# A nanobody interface with a bacterial PDZ domain

## The CDR3 loop and its neighbours

The starting design is a nanobody that lays its CDR3 loop along a strand and a nearby helix of a PDZ/DHR/GLGF domain protein from Gammaproteobacteria. All structures and binding effects described here are computed and await experimental confirmation.

Target sequence: MKTIIAALILCFACTGYAGEKGSIGFSGDVAVDGFFNPEIASFKVKEVYADSPAEKAGLMAGDEVLAIEDCEIPGCDTDDAQELMERAPGEELRLKVKTKEGEEKDIVIKVGEPK

Starting nanobody, numbered sequentially: EVQLVESGGGLVQPGGSLRLSCAASGFTFSNYWMYWVRQAPGKGLEWVATINTDGSSTYYVDSVKGRFTISRDNAKKSLYLQMNSLRAEDTAVYYCARPVLKFDDGVIPNSLSDYRGQGTLVTVSS

Here is the predicted structure of the unmutated complex.
């Protein structure tokens, strides 16, 4: 066990990226149910940052997130959602969203460099 | 826009009772768990009580258990805290809250951010 840990720690040259996930470029409000292990009740996009990966992927302020990867909302707990969003630059993050007009669409964000 | 307005605070003697109310608007109240939190003078926020969407489950911090009762009326979009057998250590500003986590750039915070009102002051003093 200790020898294996030493080998895995040598990958810590990625600590700048492993300790700080890449940028996706939006903010939102995550309403939760439950106290100790909250589940996401709703996830609404508040702001999409200019020239961001989220903007390039077509995400819009006011969109409601219905799924993060295979984790559906409502129901997805915050720990699972956070783990799914910890993406390195160049990886993809898939969202299903519902637009203000009621259209459901898939958004694929190519995660950018840390900001 | 989401609003929470607390009321019912005041000055009471030890052993007294108060009922706090919280009027909610700007969201579908019946879809959310609701919380009472409090802040004693010079202290941080302390969780007091939690109620689920239909009121079938309630939770309390140990220091208020048996003395405080959280309840809700979804038709009136209202949250309540009945406080009995009040003690000096219950002195605080009381807030109702709907926990909303402020997502930013891939991070869901691990601490409760809040939509909460301006609060209502409860003072327990002889």
């Amino acid at each position: 066990m200790k020898t294996i840990i030493a080998a895995l720690i040598l990958c810590f040259a990625c600590t700048g990226y492993a300790g700080e996930k890449g940028s996706i470029g939006f903010s939102g409000d995550v309403a939760v149910d439950g106290f100790f292990n909250p589940e996401i009740a709703s996830f609404k996009v508040k702001e999409v940052y200019a020239d961001s990966p989220a903007e390039k992927a077509g995400l819009m302020a006011g969109d409601e997130v219905l799924a993060i990867e295979d984790c559906e909302i409502p129901g997805c707990d915050t720990d699972d959602a956070q783990e799914l969003m910890e993406r390195a630059p160049g990886e993809e993050l898939r969202l299903k969203v519902k637009t203000k007009e009621g259209e459901e669409k898939d958004i694929v964000i190519k995660v950018g460099e840390p900001k | 826009e989401v609003q929470l307005v607390e009321s019912g605070g005041g000055l009471v003697q030890p052993g007294g009772s108060l009922r706090l109310s919280c009027a909610a608007s700007g969201f579908t109240f019946s879809n959310y768990w609701m919380y009472w939190v409090r802040q004693a003078p010079g202290k941080g926020l302390e969780w007091v009580a939690t109620i689920n969407t239909d009121g079938s489950s309630t939770y309390y911090v140990d220091s208020v258990k048996g003395r405080f009762t959280i309840s809700r009326d979804n038709a009136k979009k209202s949250l309540y805290l009945q406080m009995n057998s009040l003690r000096a250590e219950d002195t605080a500003v009381y807030y109702c809250a709907r926990p909303v986590l402020k997502f930013d750039d891939g991070v869901i915070p691990n601490s409760l951010s809040d939509y909460r009102g301006q609060g209502t002051l409860v003072t327990v003093s002889s």

Binder P99, L101, F103 and D105 pair backbone to backbone with target V32, V30, G28 and F26, respectively. Binder G106 and I108 meet the helix around target Q82, while binder W33, Y35 and W47 gather around target D33, G34 and F35, where the strand becomes a loop. Each variant is made from and compared with the reference, the best design so far.

## The ends of the strand and the helix

D105W replaces a CDR3 aspartate that hydrogen-bonds to target S23 and the backbone of I24, G25 and F26. The substitution is predicted to be very harmful, and the variant has no reliable binding pose. A small carboxylate probably suits this stretch of backbone in a way that a bulky indole cannot.

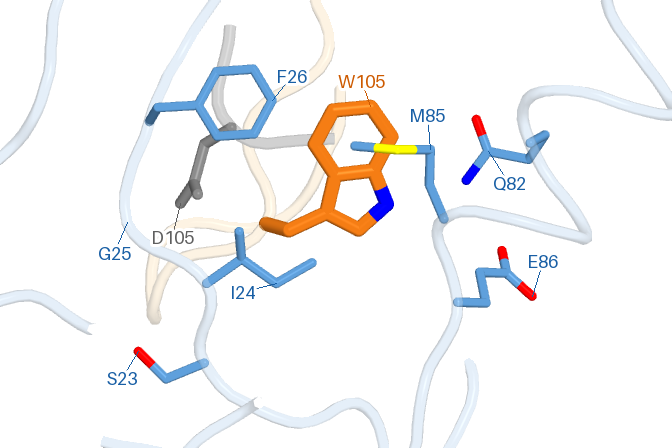
D105W, with the old side chain gray, the new one orange, and target residues including S23, I24, G25 and F26 blue. These views use one predicted model apiece and draw its polar contacts as dashes; the text counts only contacts that most of the models share.

Binder I108 rests against target T78 and A81, and its backbone bonds to Q82. I108E is predicted to destabilize the complex severely. The new contacts are uncertain, but placing a charge against this partly nonpolar helix face is a plausible cost.

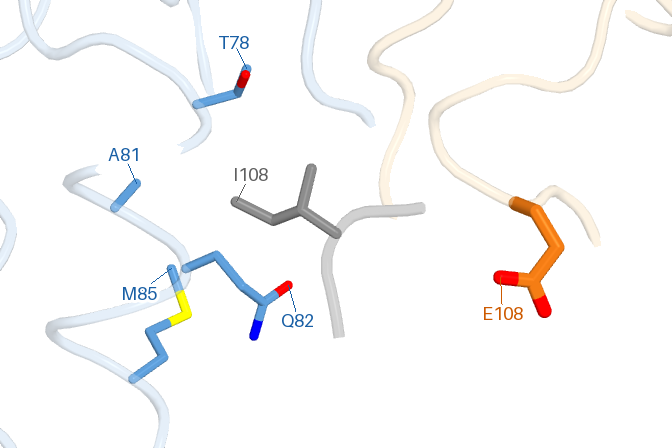
I108E overlaid on the reference pose, beside target T78, A81, Q82 and M85.

The next variant combines Y35L, V107W and Y115K. Binder Y35 bonds to the backbone of target G34 and contacts F35, whereas binder V107 only grazes target K21 and Q82, and binder Y115 grazes target D29. Together the substitutions are predicted to be harmful. No dependable pose emerges, and the loss cannot be assigned to any one of them.

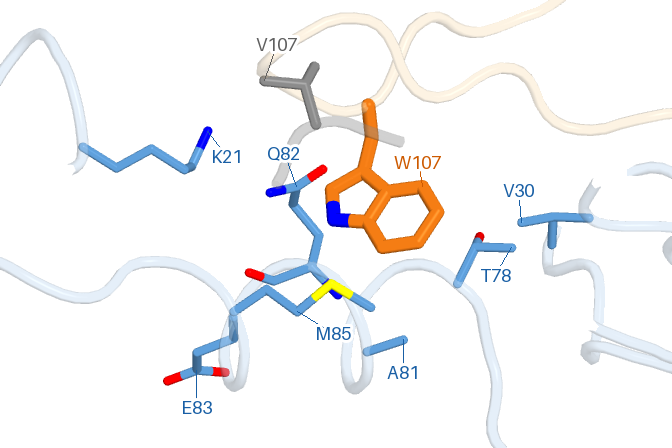
V107W overlaid on the reference pose, near target K21, Q82 and M85.

## CDR1 and the middle of the strand

W33H and V100I alter a tryptophan lying against target D33 and G34 and a valine lying against target D29 and A31. The pair is predicted to be harmless, with no gain, and is not kept. Binder H33 retains only a faint contact with target D33, while binder I100 adds target V30. The effects may both be small, or they may cancel.

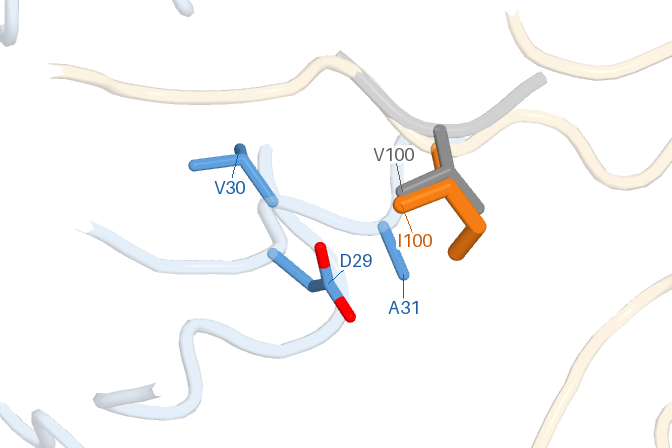
V100I alongside target D29, V30 and A31.

Y35A removes the binder ring that touches target F35, along with its hydrogen bond to G34. Predicted stability is essentially unchanged, and the starting design remains the reference. The alanine makes no lasting contact, which suggests that the tyrosine contributes less than its position implies.

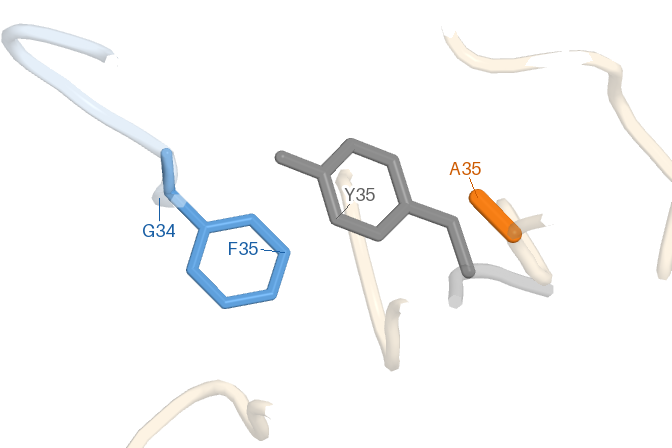
Y35A next to target G34 and F35.

Y32R, P99L and L101A arrive together. Binder Y32 skims target A31, D33 and S42, while binder P99 and L101 pair with the strand and both lean on target V32. This combination is predicted to stabilize the complex and becomes the reference.

Binder R32 now forms a salt bridge with target D33, bonds to the V32 backbone and contacts A31. Binder L99 and A101 preserve the strand pairing, although the alanine no longer reaches target V32. Elsewhere, binder W33 and Y59 gain contact with target F35, and Y59 also with F36, while binder V100 loses target D29 and binder I108 loses target T78. The salt bridge is an attractive explanation, but this variant does not isolate it.

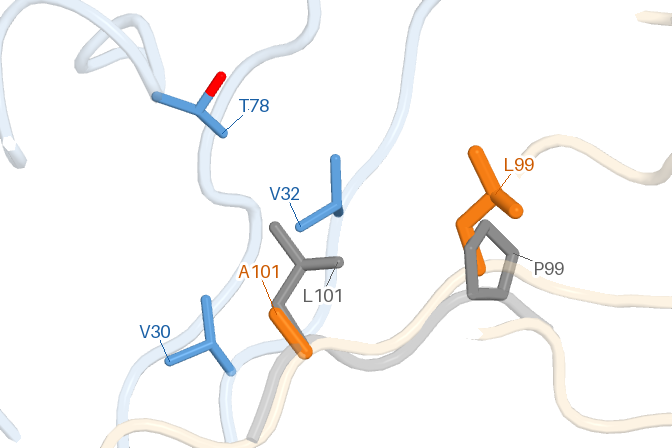
L101A and P99L with target V30, V32 and T78.

W33H is then paired with A101I. Binder W33 now covers target D33, G34 and F35, and binder A101 makes a backbone bond to target V30. The prediction is a large destabilization, with no trustworthy pose. A β-branched isoleucine might fit poorly where leucine was accommodated, or the tryptophan might matter more now that it reaches target F35.

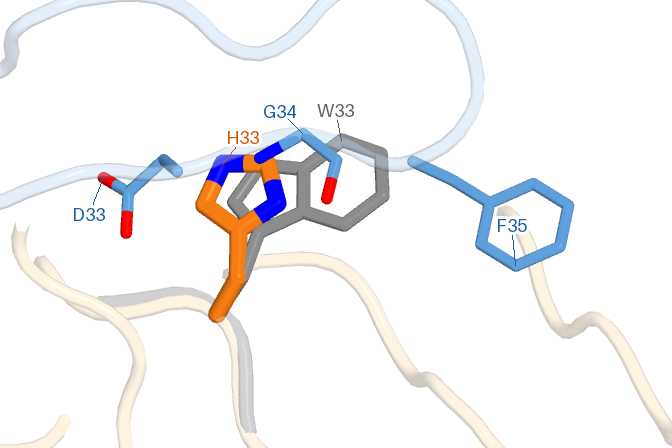
W33H overlaid on the reference pose, with target D33, G34 and F35.

## The target surface around F26 and Y49

Another variant carries Y59R, K102R and D104F. Binder Y59 contacts target F35 and F36, binder K102 sits near the similarly charged target K46, and binder D104 hydrogen-bonds to target Y49. These substitutions are predicted to be strongly harmful. Binder R59 still meets both phenylalanines, R102 brushes target G28 and D29, and F104 lies on target S27 without the bond to Y49. Losing that bond may contribute, as may removing a negative charge from this part of the loop.

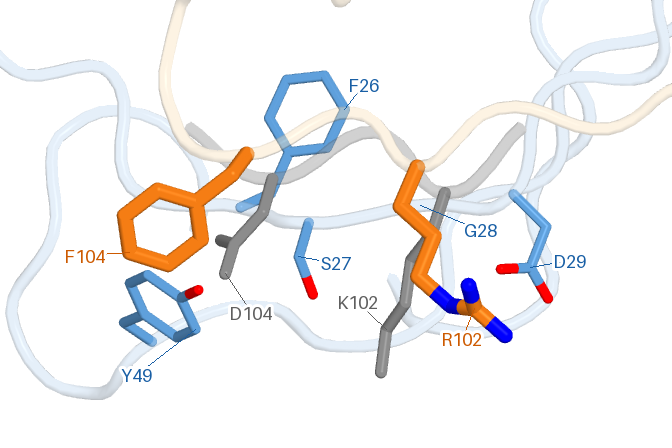
D104F and K102R near target S27, G28, D29 and Y49.

F103H changes the CDR3 ring lodged among target F26, S27, G28, F43 and M85. It is predicted to be helpful and is carried forward. The histidine keeps target F26, F43 and M85 and the backbone bond to G28, while binder I108 trades target A81 for M85. A smaller, more polar ring may sit more comfortably beside the strand backbone, though the contacts do not clearly explain the gain.

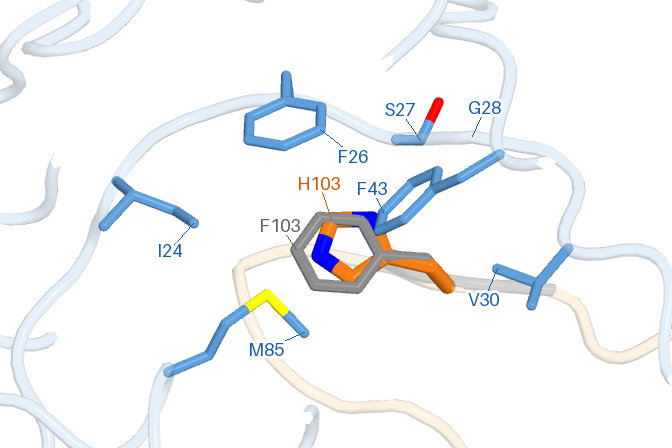
F103H among target F26, G28, F43 and M85.

## The target strand from V30 to D33

R32H replaces the binder arginine that pairs with target D33, contacts A31 and bonds to the V32 backbone. A large loss of stability is predicted. The histidine makes only glancing contacts with target A31, D33, A41 and S42. Because this substitution stands alone, it supports the inference that the arginine's reach and positive charge matter.

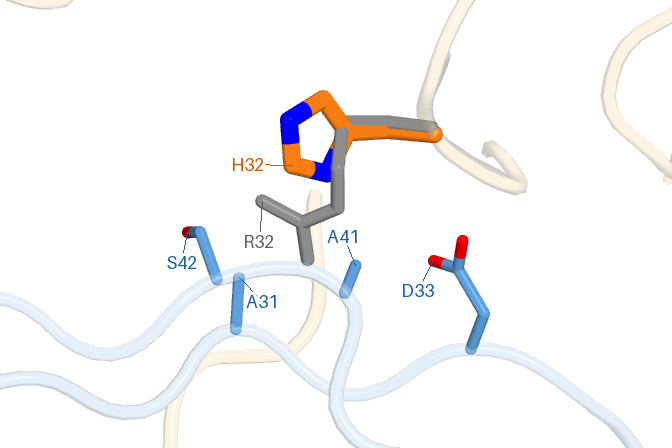
R32H with target A31, D33, A41 and S42, the reference binder overlaid on the new pose.

Binder A101 holds target V30 through its backbone alone. A101E is predicted to be very harmful, and the binder can no longer be placed with confidence. Since both leucine and alanine fit here, the likely difficulty is a charge beside the nonpolar target V30 and V32.

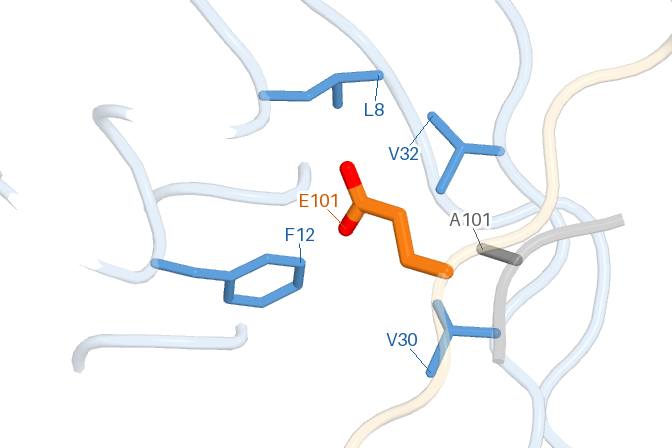
A101E with target L8, F12, V30 and V32.

R32K and D104M change the binder's salt-bridge partner for target D33 and its hydrogen-bond partner for target Y49. The pair is predicted to destabilize the complex greatly, leaving its geometry unresolved. Lysine keeps the charge but lacks arginine's broad hydrogen-bonding group, and methionine is a poor stand-in for a carboxylate. Either could be responsible.

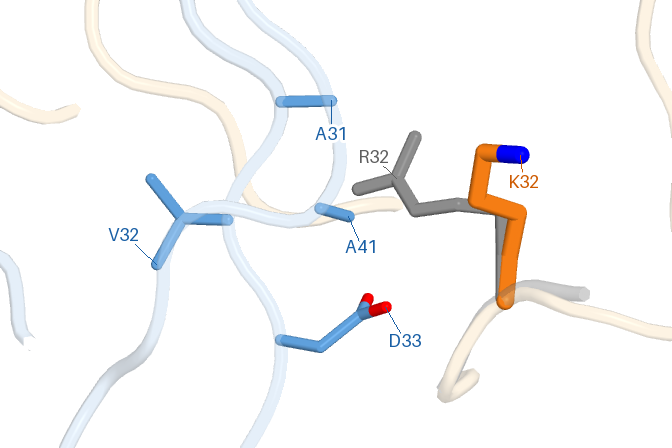
R32K overlaid on the reference pose, near target A31, V32, D33 and A41.

## The helix face and the rim

I108L and P109E affect neighbouring CDR3 residues. The isoleucine touches target M85 and bonds through its backbone to Q82, while the proline has no persistent partner. The variant is predicted to stabilize the complex substantially and becomes the reference.

Binder L108 spans target T78 and M85 and keeps the Q82 bond. Binder H103 gains a hydrogen bond to the target F26 backbone, and binder L112 loses contact with target V32. Leucine may fit the helix better, but replacing proline could also relax the loop, even though E109 makes no steady contact. The two effects cannot be separated.

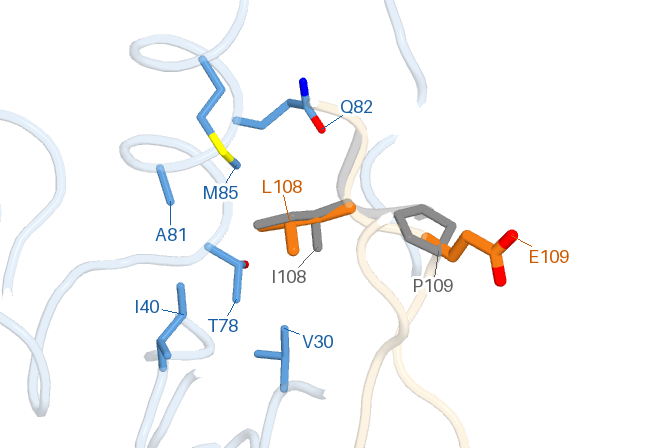
I108L and P109E near target T78, A81, Q82 and M85.

T53K alters a CDR2 threonine with no regular target contact. It is predicted to be harmless but offers no advantage, so it is not retained. The lysine only just reaches target D33, probably too loosely for their opposite charges to add much.

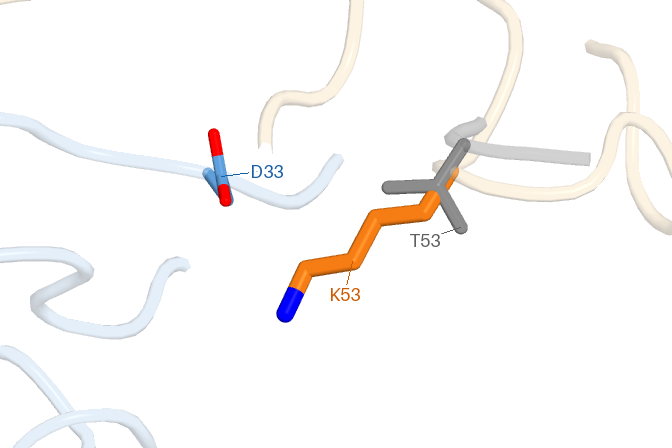
T53K near target D33.

Binder L112 now also lacks a stable target contact. L112D is predicted to be harmful. The aspartate finds no partner either, and binder A101 gains contact with target V30, so the contacts do not account for the loss. An effect on the loop's own conformation is possible.

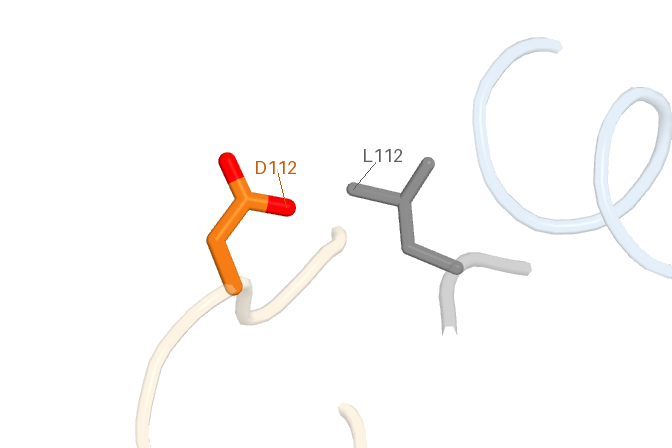
L112D, with the reference binder overlaid on the new pose and no target residue close enough to draw.

## CDR1 and the length of CDR3

R32Q and W33Y change both the arginine bonded to target V32 and D33 and the tryptophan covering target D33, G34 and F35. The complex is predicted to be strongly destabilized. Glutamine makes only marginal contacts and no salt bridge, while tyrosine keeps target D33 and G34 but loses F35. The result agrees with R32H, although the smaller ring at binder position 33 may share the responsibility.

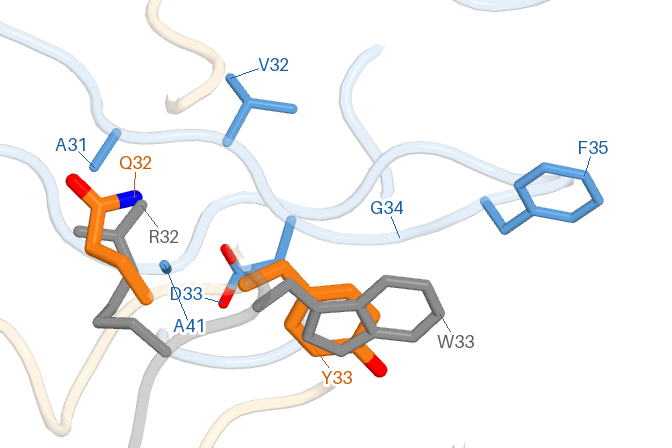
R32Q and W33Y beside target V32, D33, G34 and F35.

L112Y puts an aromatic ring in place of the binder leucine that has no firm target contact. The predicted effect is neutral, and the reference stands. The tyrosine likewise stays unengaged, and binder L108 loses target M85. Taken with L112D, this suggests that the position accepts large, mostly nonpolar residues more readily than a small acid.

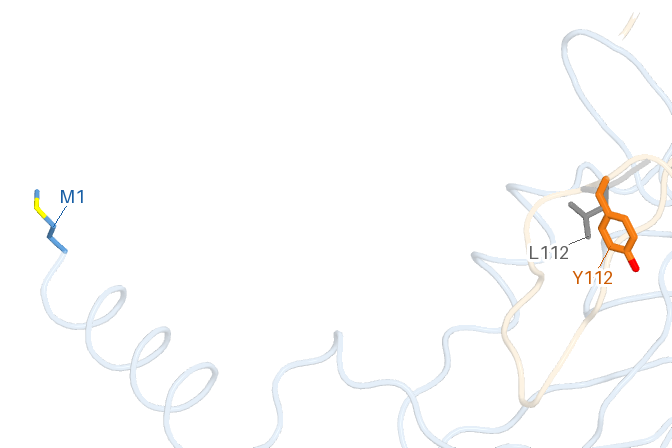
L112Y with target M1.

L99Y, H103Y and S111P all fall in CDR3. Binder L99 pairs with target V32, binder S111 lightly touches that valine, and binder H103 sits among target F26, G28, F43 and M85, bonding to the F26 backbone. The combination is predicted to destabilize the complex.

Both tyrosines keep their strand pairing, but the pose shifts and binder Y103 lacks the bond to target F26. Binder D105 loses its bonds to target K21 and S23, and binder L108 loses target M85, although binder D104 gains target S27. The larger rings or the rigid proline may displace the loop.

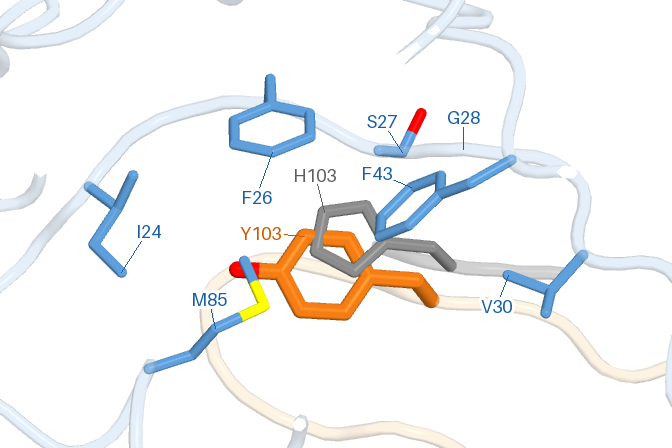
H103Y among target F26, S27, G28, F43 and M85.

## The interface as a whole

The best design carries Y32R, P99L, L101A, F103H, I108L and P109E. Its interface is modelled with confidence, and its complex is predicted to be far more stable than the starting one.

Final sequence: EVQLVESGGGLVQPGGSLRLSCAASGFTFSNRWMYWVRQAPGKGLEWVATINTDGSSTYYVDSVKGRFTISRDNAKKSLYLQMNSLRAEDTAVYYCARLVAKHDDGVLENSLSDYRGQGTLVTVSS

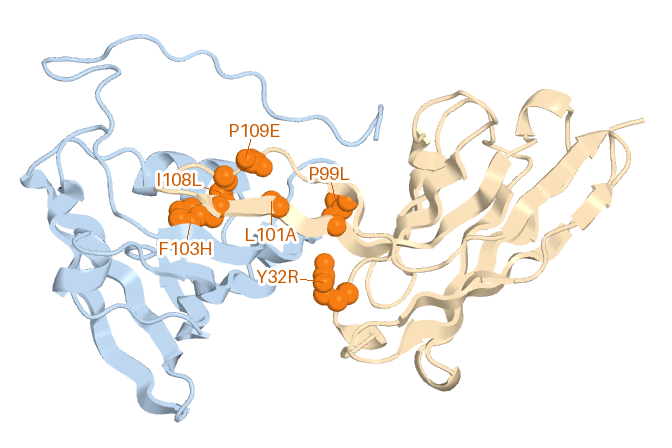
The final complex, with the target pale blue, the binder pale orange and the side chains that differ from the start as orange spheres.

The predictions favor a binder whose CDR3 backbone pairs with the target strand from F26 to V32 through positions 99, 101, 103 and 105. Along that run, they favor histidine at 103 against target F26, F43 and M85, and aspartate at 105 beside target S23 to G25. Leucine at 99, alanine at 101 and the aspartate at 104 that bonds to target Y49 also belong to the preferred arrangement, though their merits are judged only in combinations.

On either side, the predictions favor arginine at binder position 32 for target D33, and a nonpolar residue at 108 for the helix, best as leucine followed by glutamate. Binder W33, W47 and Y59 supply aromatic contact with target F35, while binder Y35 and T53 each tolerate the single substitution tried. The predictions disfavor acidic residues at binder positions 101, 108 and 112, a bulky ring at 105, and changes that give up the arginine at 32.